# Swapping side chains on a nanobody against an avidin family protein

The target, an avidin family protein from Chamaesiphon: MMNFKTAAIGVSLSLIGSILPSRILAQDLPTAPDRNLSTAKIFGAYQSQIWSGGSFISGTTEFVTARDGAVSGMYILNEPTGAATGTLSQCKPMRSRVMQCVWIDRYGTGNLEMTFSENFTNFVGYWGTDRSKPEYVWVGAR

The starting nanobody, numbered sequentially along the chain: QVQLVESGGGLVQAGGSLRLSCAASGSISSALFIGWYRQAPGKQRELVAAIAFDGSIKYADSVKGRFTLSRDNAKNTVYLQMNSLKPEDTAVYYCNVERNGSYWGQGTQVTVSS

Structure prediction before any mutation:
Amino acid sequence: MMNFKTAAIGVSLSLIGSILPSRILAQDLPTAPDRNLSTAKIFGAYQSQIWSGGSFISGTTEFVTARDGAVSGMYILNEPTGAATGTLSQCKPMRSRVMQCVWIDRYGTGNLEMTFSENFTNFVGYWGTDRSKPEYVWVGAR
Amino acid sequence: QVQLVESGGGLVQAGGSLRLSCAASGSISSALFIGWYRQAPGKQRELVAAIAFDGSIKYADSVKGRFTLSRDNAKNTVYLQMNSLKPEDTAVYYCNVERNGSYWGQGTQVTVSS
């Protein structure tokens, strides 16, 4: 004879267990980002001004699709001593039209967070290092 | 081309207020970034306050709650209201516009005496 008291306890377990998965979903920031519209529109090159070494340095910021389908990029700084290059990696959507990447060049590495315009022709970003808040300006336009 | 002219600097006692203005010769409504920077003697130039094209405003931690950035697109003018001024706010203040290039004003001196 099957024990129906165990079935009643099973109901309370399912209620508690069901509630816990919603906490996981609430903590997943980009649970369902529309990746086909937002990220596809950023690909290509932007003309940039990047705060570096106490002044704005002109350059370019370019986004591409990596082999794994992720967003990556590269940038050029037109320094007085010659062009310096860097990479943008680990790019992830944070919220609508906001993307965060890791920048790496010969001077260091850190985070870059960018907010794109609705038509993706412009962005305003802020970059920093492990030792500083992201407060340095990085803009792009095309 | 955009030309920027700052005004409203001067000498003020600690706890006082000043309002800086930055008048632009061209439209600033299409700017990517409009900001105020400052530079004290012997220090690097630092961002004080900025407004991005999406209307979001950023302040340096050292001025939050004391300074207010605003703009008047019809007058092509940006304002920095500075309240509760401290001696450490003493610097040359520069207006900056990022649009199809980088544009700077000549700077205006702010001196806060104790």

All structures and outcomes here were computed, and none was measured in an experiment.

## 1. Methionine at 53

With methionine in place of Phe53, the binder was predicted to engage the target less strongly than the starting design, our first template. In CDR2, the phenylalanine ring had rested against the target's Phe116, Ser117, Phe123 and Val124. Methionine reached Asn122 but lost Phe116, and the binder's Lys58 came away from the target's Glu135. A flexible chain probably covered this patch less well than a flat ring.

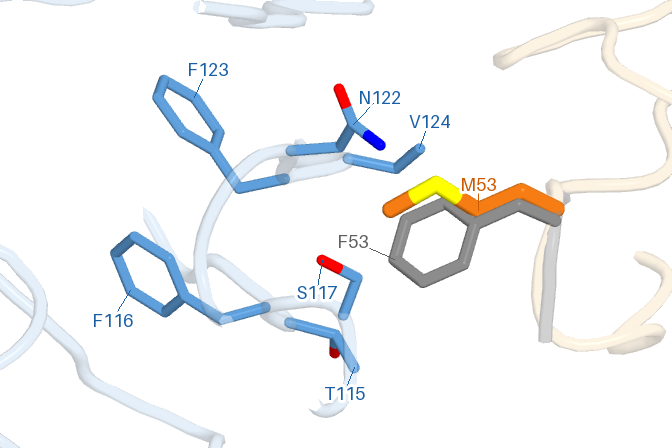
Methionine in place of Phe53 near Phe116, Phe123 and Val124, with the old side chain gray, the new one orange and target residues blue. In every panel, a dashed line is a polar contact in that particular model; some don't hold up in repeat predictions, and the text doesn't count them.

## 2. Histidine at 98, alanine at 102

With histidine in place of Glu98 and alanine in place of Ser102, both in CDR3, predicted binding improved. Histidine lay against the target's Gln49 and Phe56, as glutamate had, while alanine only grazed Phe56. The binder's Leu32 also gained contact with the target's Val124. A ring may suit Phe56 better than a negative charge does, but neither swap could be credited alone. This pair became the template.

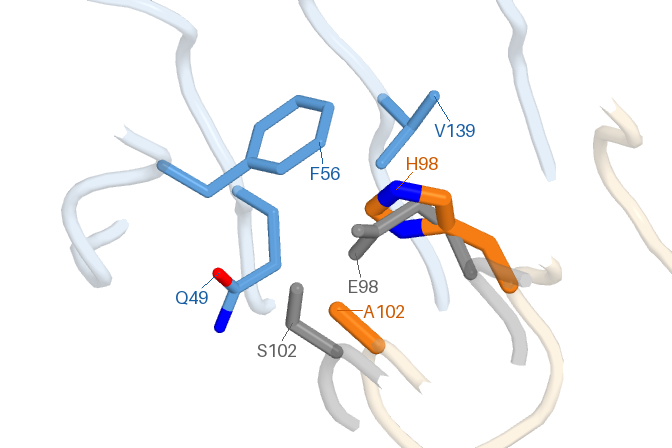
Histidine in place of Glu98 and alanine in place of Ser102, with the target's Gln49, Phe56 and Val139.

## 3. Aspartate at 58

Aspartate in place of Lys58 was classed as sharply reducing predicted affinity. This CDR2 lysine had leaned on the target's Tyr126 and Glu135 and hydrogen-bonded to the backbone of Pro134. Aspartate only brushed Tyr126. It was probably too short, could not donate the hydrogen bond, and brought negative charge toward Glu135.

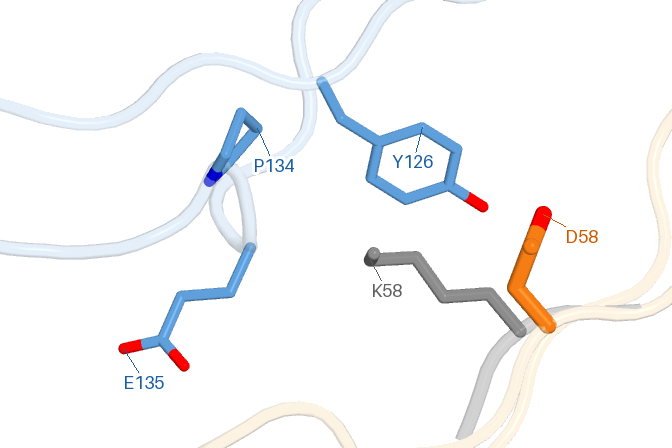
Aspartate in place of Lys58, with the target's Tyr126, Pro134 and Glu135.

## 4. Valine at 52, leucine at 53

When the template received valine in place of Ala52 and leucine in place of Phe53, modelled binding weakened greatly. Alanine had sat against the target's Val124, and the ring had by now spanned Thr115, Phe116, Ser117, Phe123 and Val124. The variant could not be placed reliably on the target, so its contacts offered no explanation.

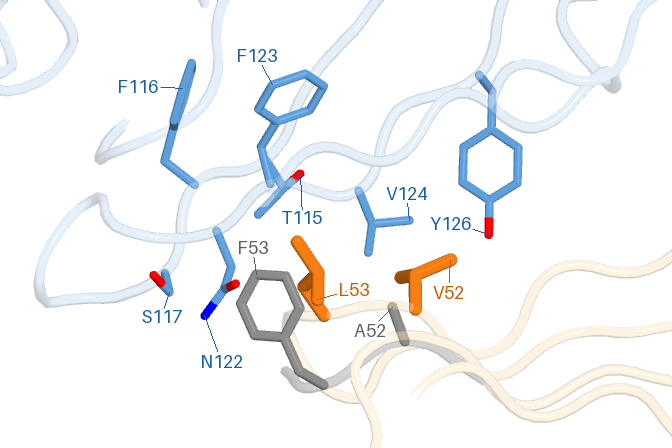
Valine in place of Ala52 and leucine in place of Phe53, laid onto the template's pose near the target's Phe116, Phe123 and Val124.

## 5. Asparagine at 30, glycine at 98

The variant with asparagine in place of Ser30 and glycine in place of His98 was predicted to hold the target far less strongly than the template. Position 30, in CDR1, made no lasting contact in either form. Glycine gave up histidine's contacts with the target's Gln49 and Phe56, and the binder's Leu32 slipped off Val124. The missing ring seemed the likelier cause, though the swaps were not separated.

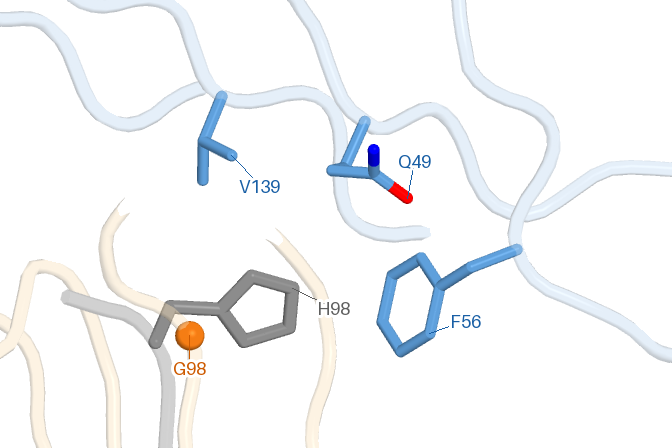
Glycine in place of His98, with the target's Gln49, Phe56 and Val139.

## 6. Leucine at 53

With only leucine in place of Phe53, computed binding was impaired. Leucine merely skimmed the target's Asn122, leaving the ring's whole patch behind, so being hydrophobic was apparently not enough. The loss was smaller than in candidate 4, suggesting that valine at 52 had added to the damage there.

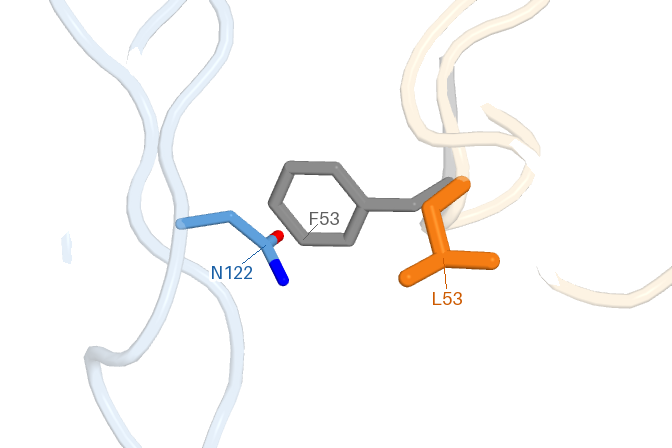
Leucine in place of Phe53 near the target's Asn122, with the old binder laid onto the new pose.

## 7. Phenylalanine at 50

Phenylalanine in place of Ala50 proved strongly affinity-reducing in the prediction. This CDR2 alanine had only just reached the target's Tyr126. There may have been no room for a ring, but with no dependable pose for the variant, that remained a guess.

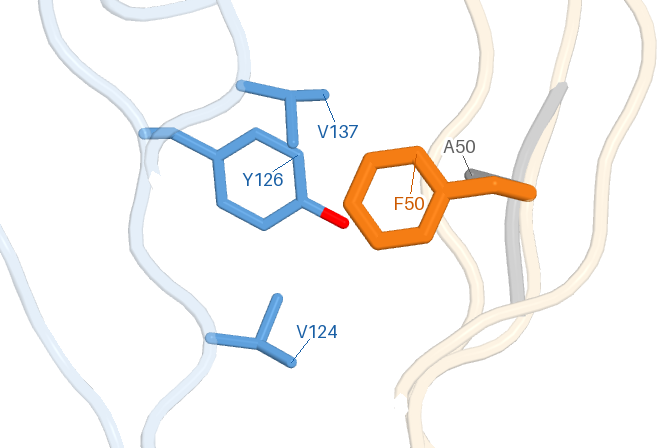
Phenylalanine in place of Ala50, laid onto the template's pose near the target's Val124, Tyr126 and Val137.

## 8. Tyrosine at 54

Putting tyrosine in place of Asp54 weakened predicted binding. The CDR2 aspartate had grazed the target's Thr115, and tyrosine settled firmly against it, but the binder's Leu32 lost the target's Val124. The bulky ring may have gained its contact at the expense of the fit nearby.

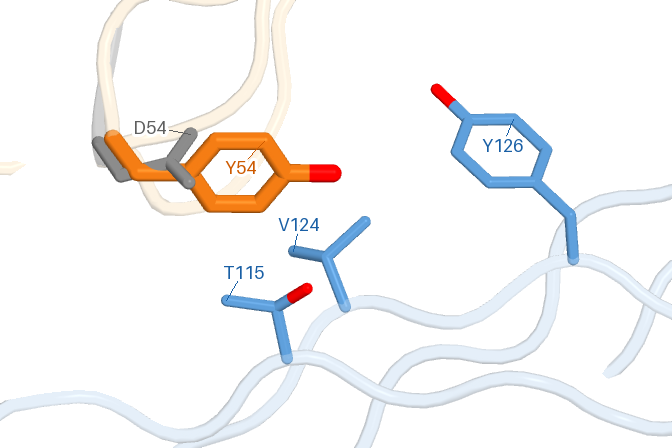
Tyrosine in place of Asp54, with the target's Thr115, Val124 and Tyr126.

## 9. Glutamate at 54

With glutamate in place of Asp54, the binder was expected to engage the target about as strongly as the template did. Both acids made only glancing contact with the target's Thr115. Keeping the charge and adding one carbon apparently mattered little here, and the template kept aspartate.

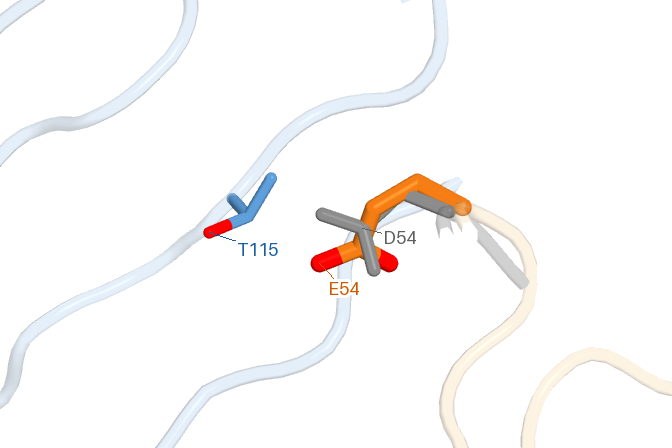
Glutamate in place of Asp54, beside the target's Thr115.

## 10. Arginine at 58

Arginine in place of Lys58 improved modelled binding. It kept the contact with the target's Tyr126 and the hydrogen bond to the Pro134 backbone, while losing the packing against Glu135. Its flat, positively charged tip may suit the tyrosine ring and the backbone oxygen better, although the contacts alone did not explain the gain. Arg58 joined His98 and Ala102 in the template.

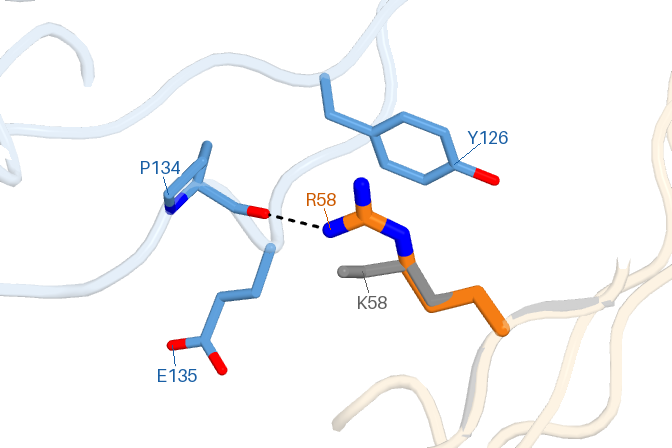
Arginine in place of Lys58 near the target's Tyr126, Pro134 and Glu135, with the old binder laid onto the new pose.

## 11. Serine at 53

Serine in place of Phe53 counted as affinity-reducing in the model. The ring's contacts with the target's Thr115, Phe116, Ser117, Phe123 and Val124 gave way to a faint touch on Asn122. A small polar side chain presumably left this surface uncovered.

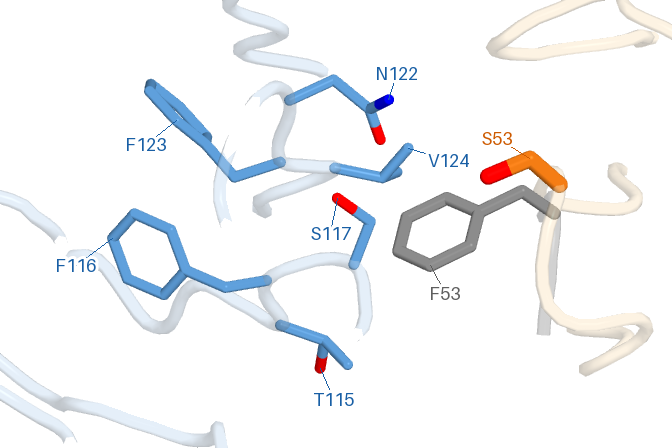
Serine in place of Phe53, with the target's Phe116, Asn122, Phe123 and Val124.

## 12. Methionine at 58

When methionine went in place of Arg58, predicted binding fell steeply. Methionine lay against the target's Tyr126 and Glu135, much as lysine had, but the hydrogen bond to Pro134 disappeared and the binder shifted on the target. Together with the aspartate result, this suggested that the position needed a positively charged hydrogen-bond donor as well as length.

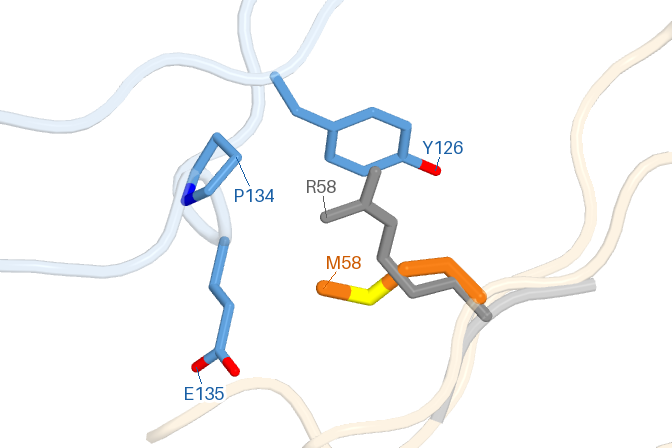
Methionine in place of Arg58, with the target's Tyr126, Pro134 and Glu135.

## 13. Aspartate at 98

The binder with aspartate in place of His98 was predicted to engage the target much less strongly than the template. Histidine had nestled against the target's Gln49, Phe56 and Val139. Aspartate lost Phe56 and hardly reached the other two, and the binder's Phe53 drew away from Thr115. A short, charged group was probably a poor match for this largely nonpolar spot.

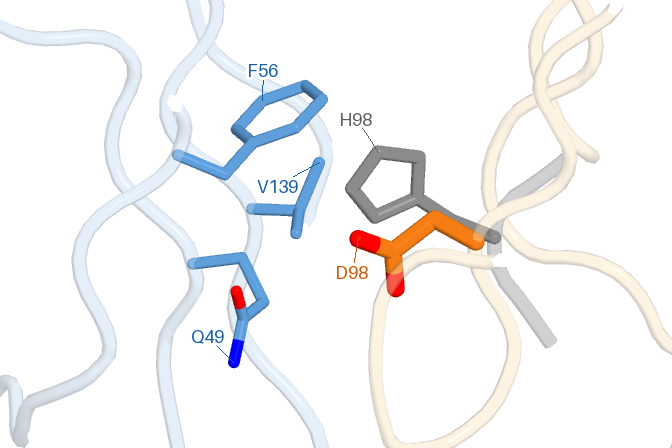
Aspartate in place of His98, with the target's Gln49, Phe56 and Val139.

## 14. Aspartate at 52, asparagine at 101

With aspartate in place of Ala52 and asparagine in place of Gly101, computed binding was essentially preserved. Aspartate sat against the target's Val124 as alanine had, and position 101, in CDR3, formed no stable contact before or after. Position 52 could evidently hold something larger than alanine, at least in this pairing. Neither swap was carried forward.

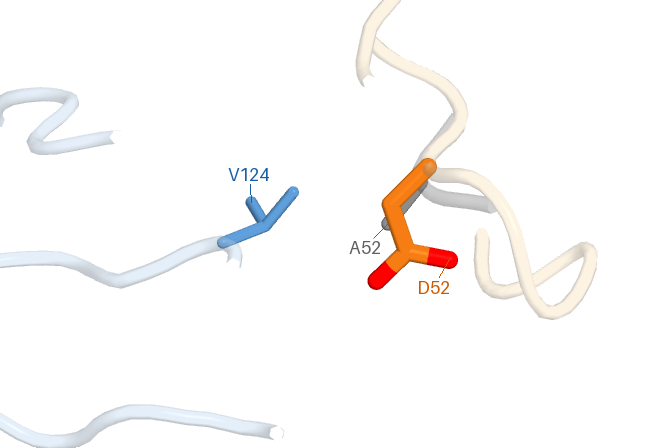
Aspartate in place of Ala52, beside the target's Val124.

## 15. Serine at 53, asparagine at 101

Serine in place of Phe53, combined with asparagine in place of Gly101, was classed as heavily reducing predicted affinity. Serine again traded the ring's patch for a light touch on the target's Asn122, and the binder's Leu32 lost the target's Val139. The drop exceeded that for serine alone. Asn101 had no consistent contact, so any part it played was probably indirect.

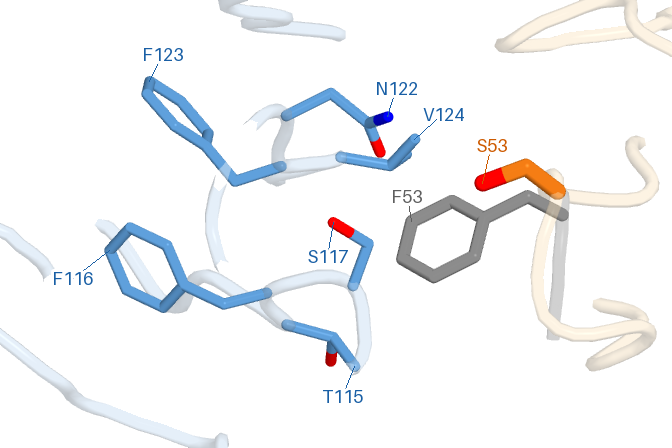
Serine in place of Phe53, with the target's Thr115, Phe116, Asn122 and Phe123.

## 16. Valine at 53, phenylalanine at 98

Introducing valine in place of Phe53 and phenylalanine in place of His98 greatly weakened modelled binding. The swaps altered both the ring against the target's Phe116 and Phe123 and the ring against its Phe56, and no trustworthy pose emerged. Since other replacements of Phe53 had hurt on their own, this said little about phenylalanine at 98.

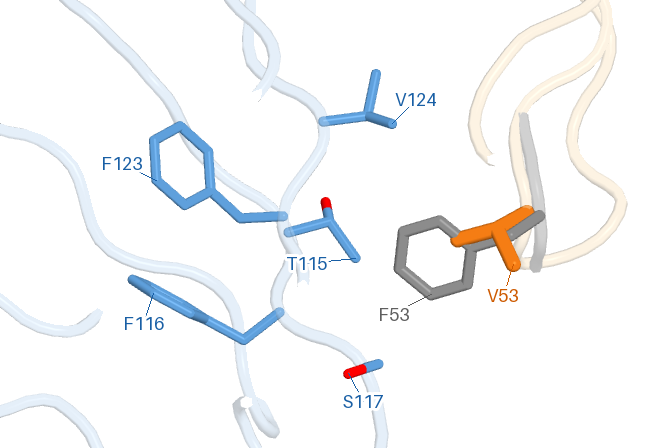
Valine in place of Phe53, laid onto the template's pose near the target's Phe116, Phe123 and Val124.

## 17. Serine at 53, lysine at 58

With serine in place of Phe53 and lysine in place of Arg58, the binder was predicted to engage the target far less strongly than the template. No convincing pose was found. Serine had already fared worse than phenylalanine, and lysine worse than arginine, so the two losses plausibly compounded.

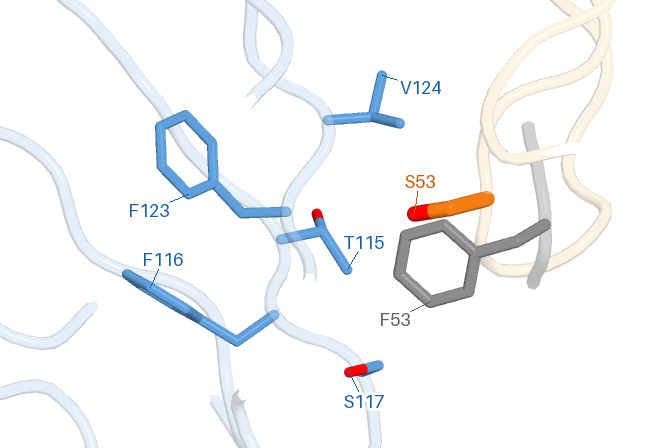
Serine in place of Phe53, laid onto the template's pose near the target's Thr115, Phe116 and Phe123.

## What the target wanted

The best design was candidate 10, carrying Arg58, His98 and Ala102. It was predicted to bind far better than the starting nanobody, with a confidently modelled interface.

Its sequence: QVQLVESGGGLVQAGGSLRLSCAASGSISSALFIGWYRQAPGKQRELVAAIAFDGSIRYADSVKGRFTLSRDNAKNTVYLQMNSLKPEDTAVYYCNVHRNGAYWGQGTQVTVSS

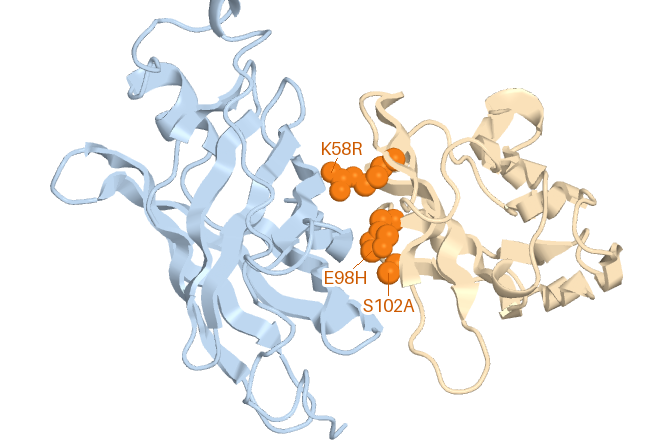
The final complex, with the target pale blue, the binder pale orange and the side chains that differ from the start as orange spheres.

The predictions favored three anchors on the binder. Position 53 wanted phenylalanine, spread across the target's Thr115, Phe116, Ser117, Phe123 and Val124. Position 58 wanted a long, positive hydrogen-bond donor, preferably arginine, lying on Tyr126 and reaching the Pro134 backbone. Position 98 did best with histidine, which arrived together with Ala102, against Gln49, Phe56 and Val139.

Other binder residues supported the interface but were never varied. Leu32 and Phe33 covered the target's Asn122, Val124, Tyr126, Val137 and Val139. In the framework, Tyr37, Arg45 and Trp104 gathered around the target's Trp51, and Asp61 formed a salt bridge with its Lys133.

The predictions argued against giving up the ring at 53, losing the positive donor at 58, putting aspartate or probably glycine at 98, and adding bulky rings at 50 or 54. They favored keeping alanine at 50 and either acid at 54.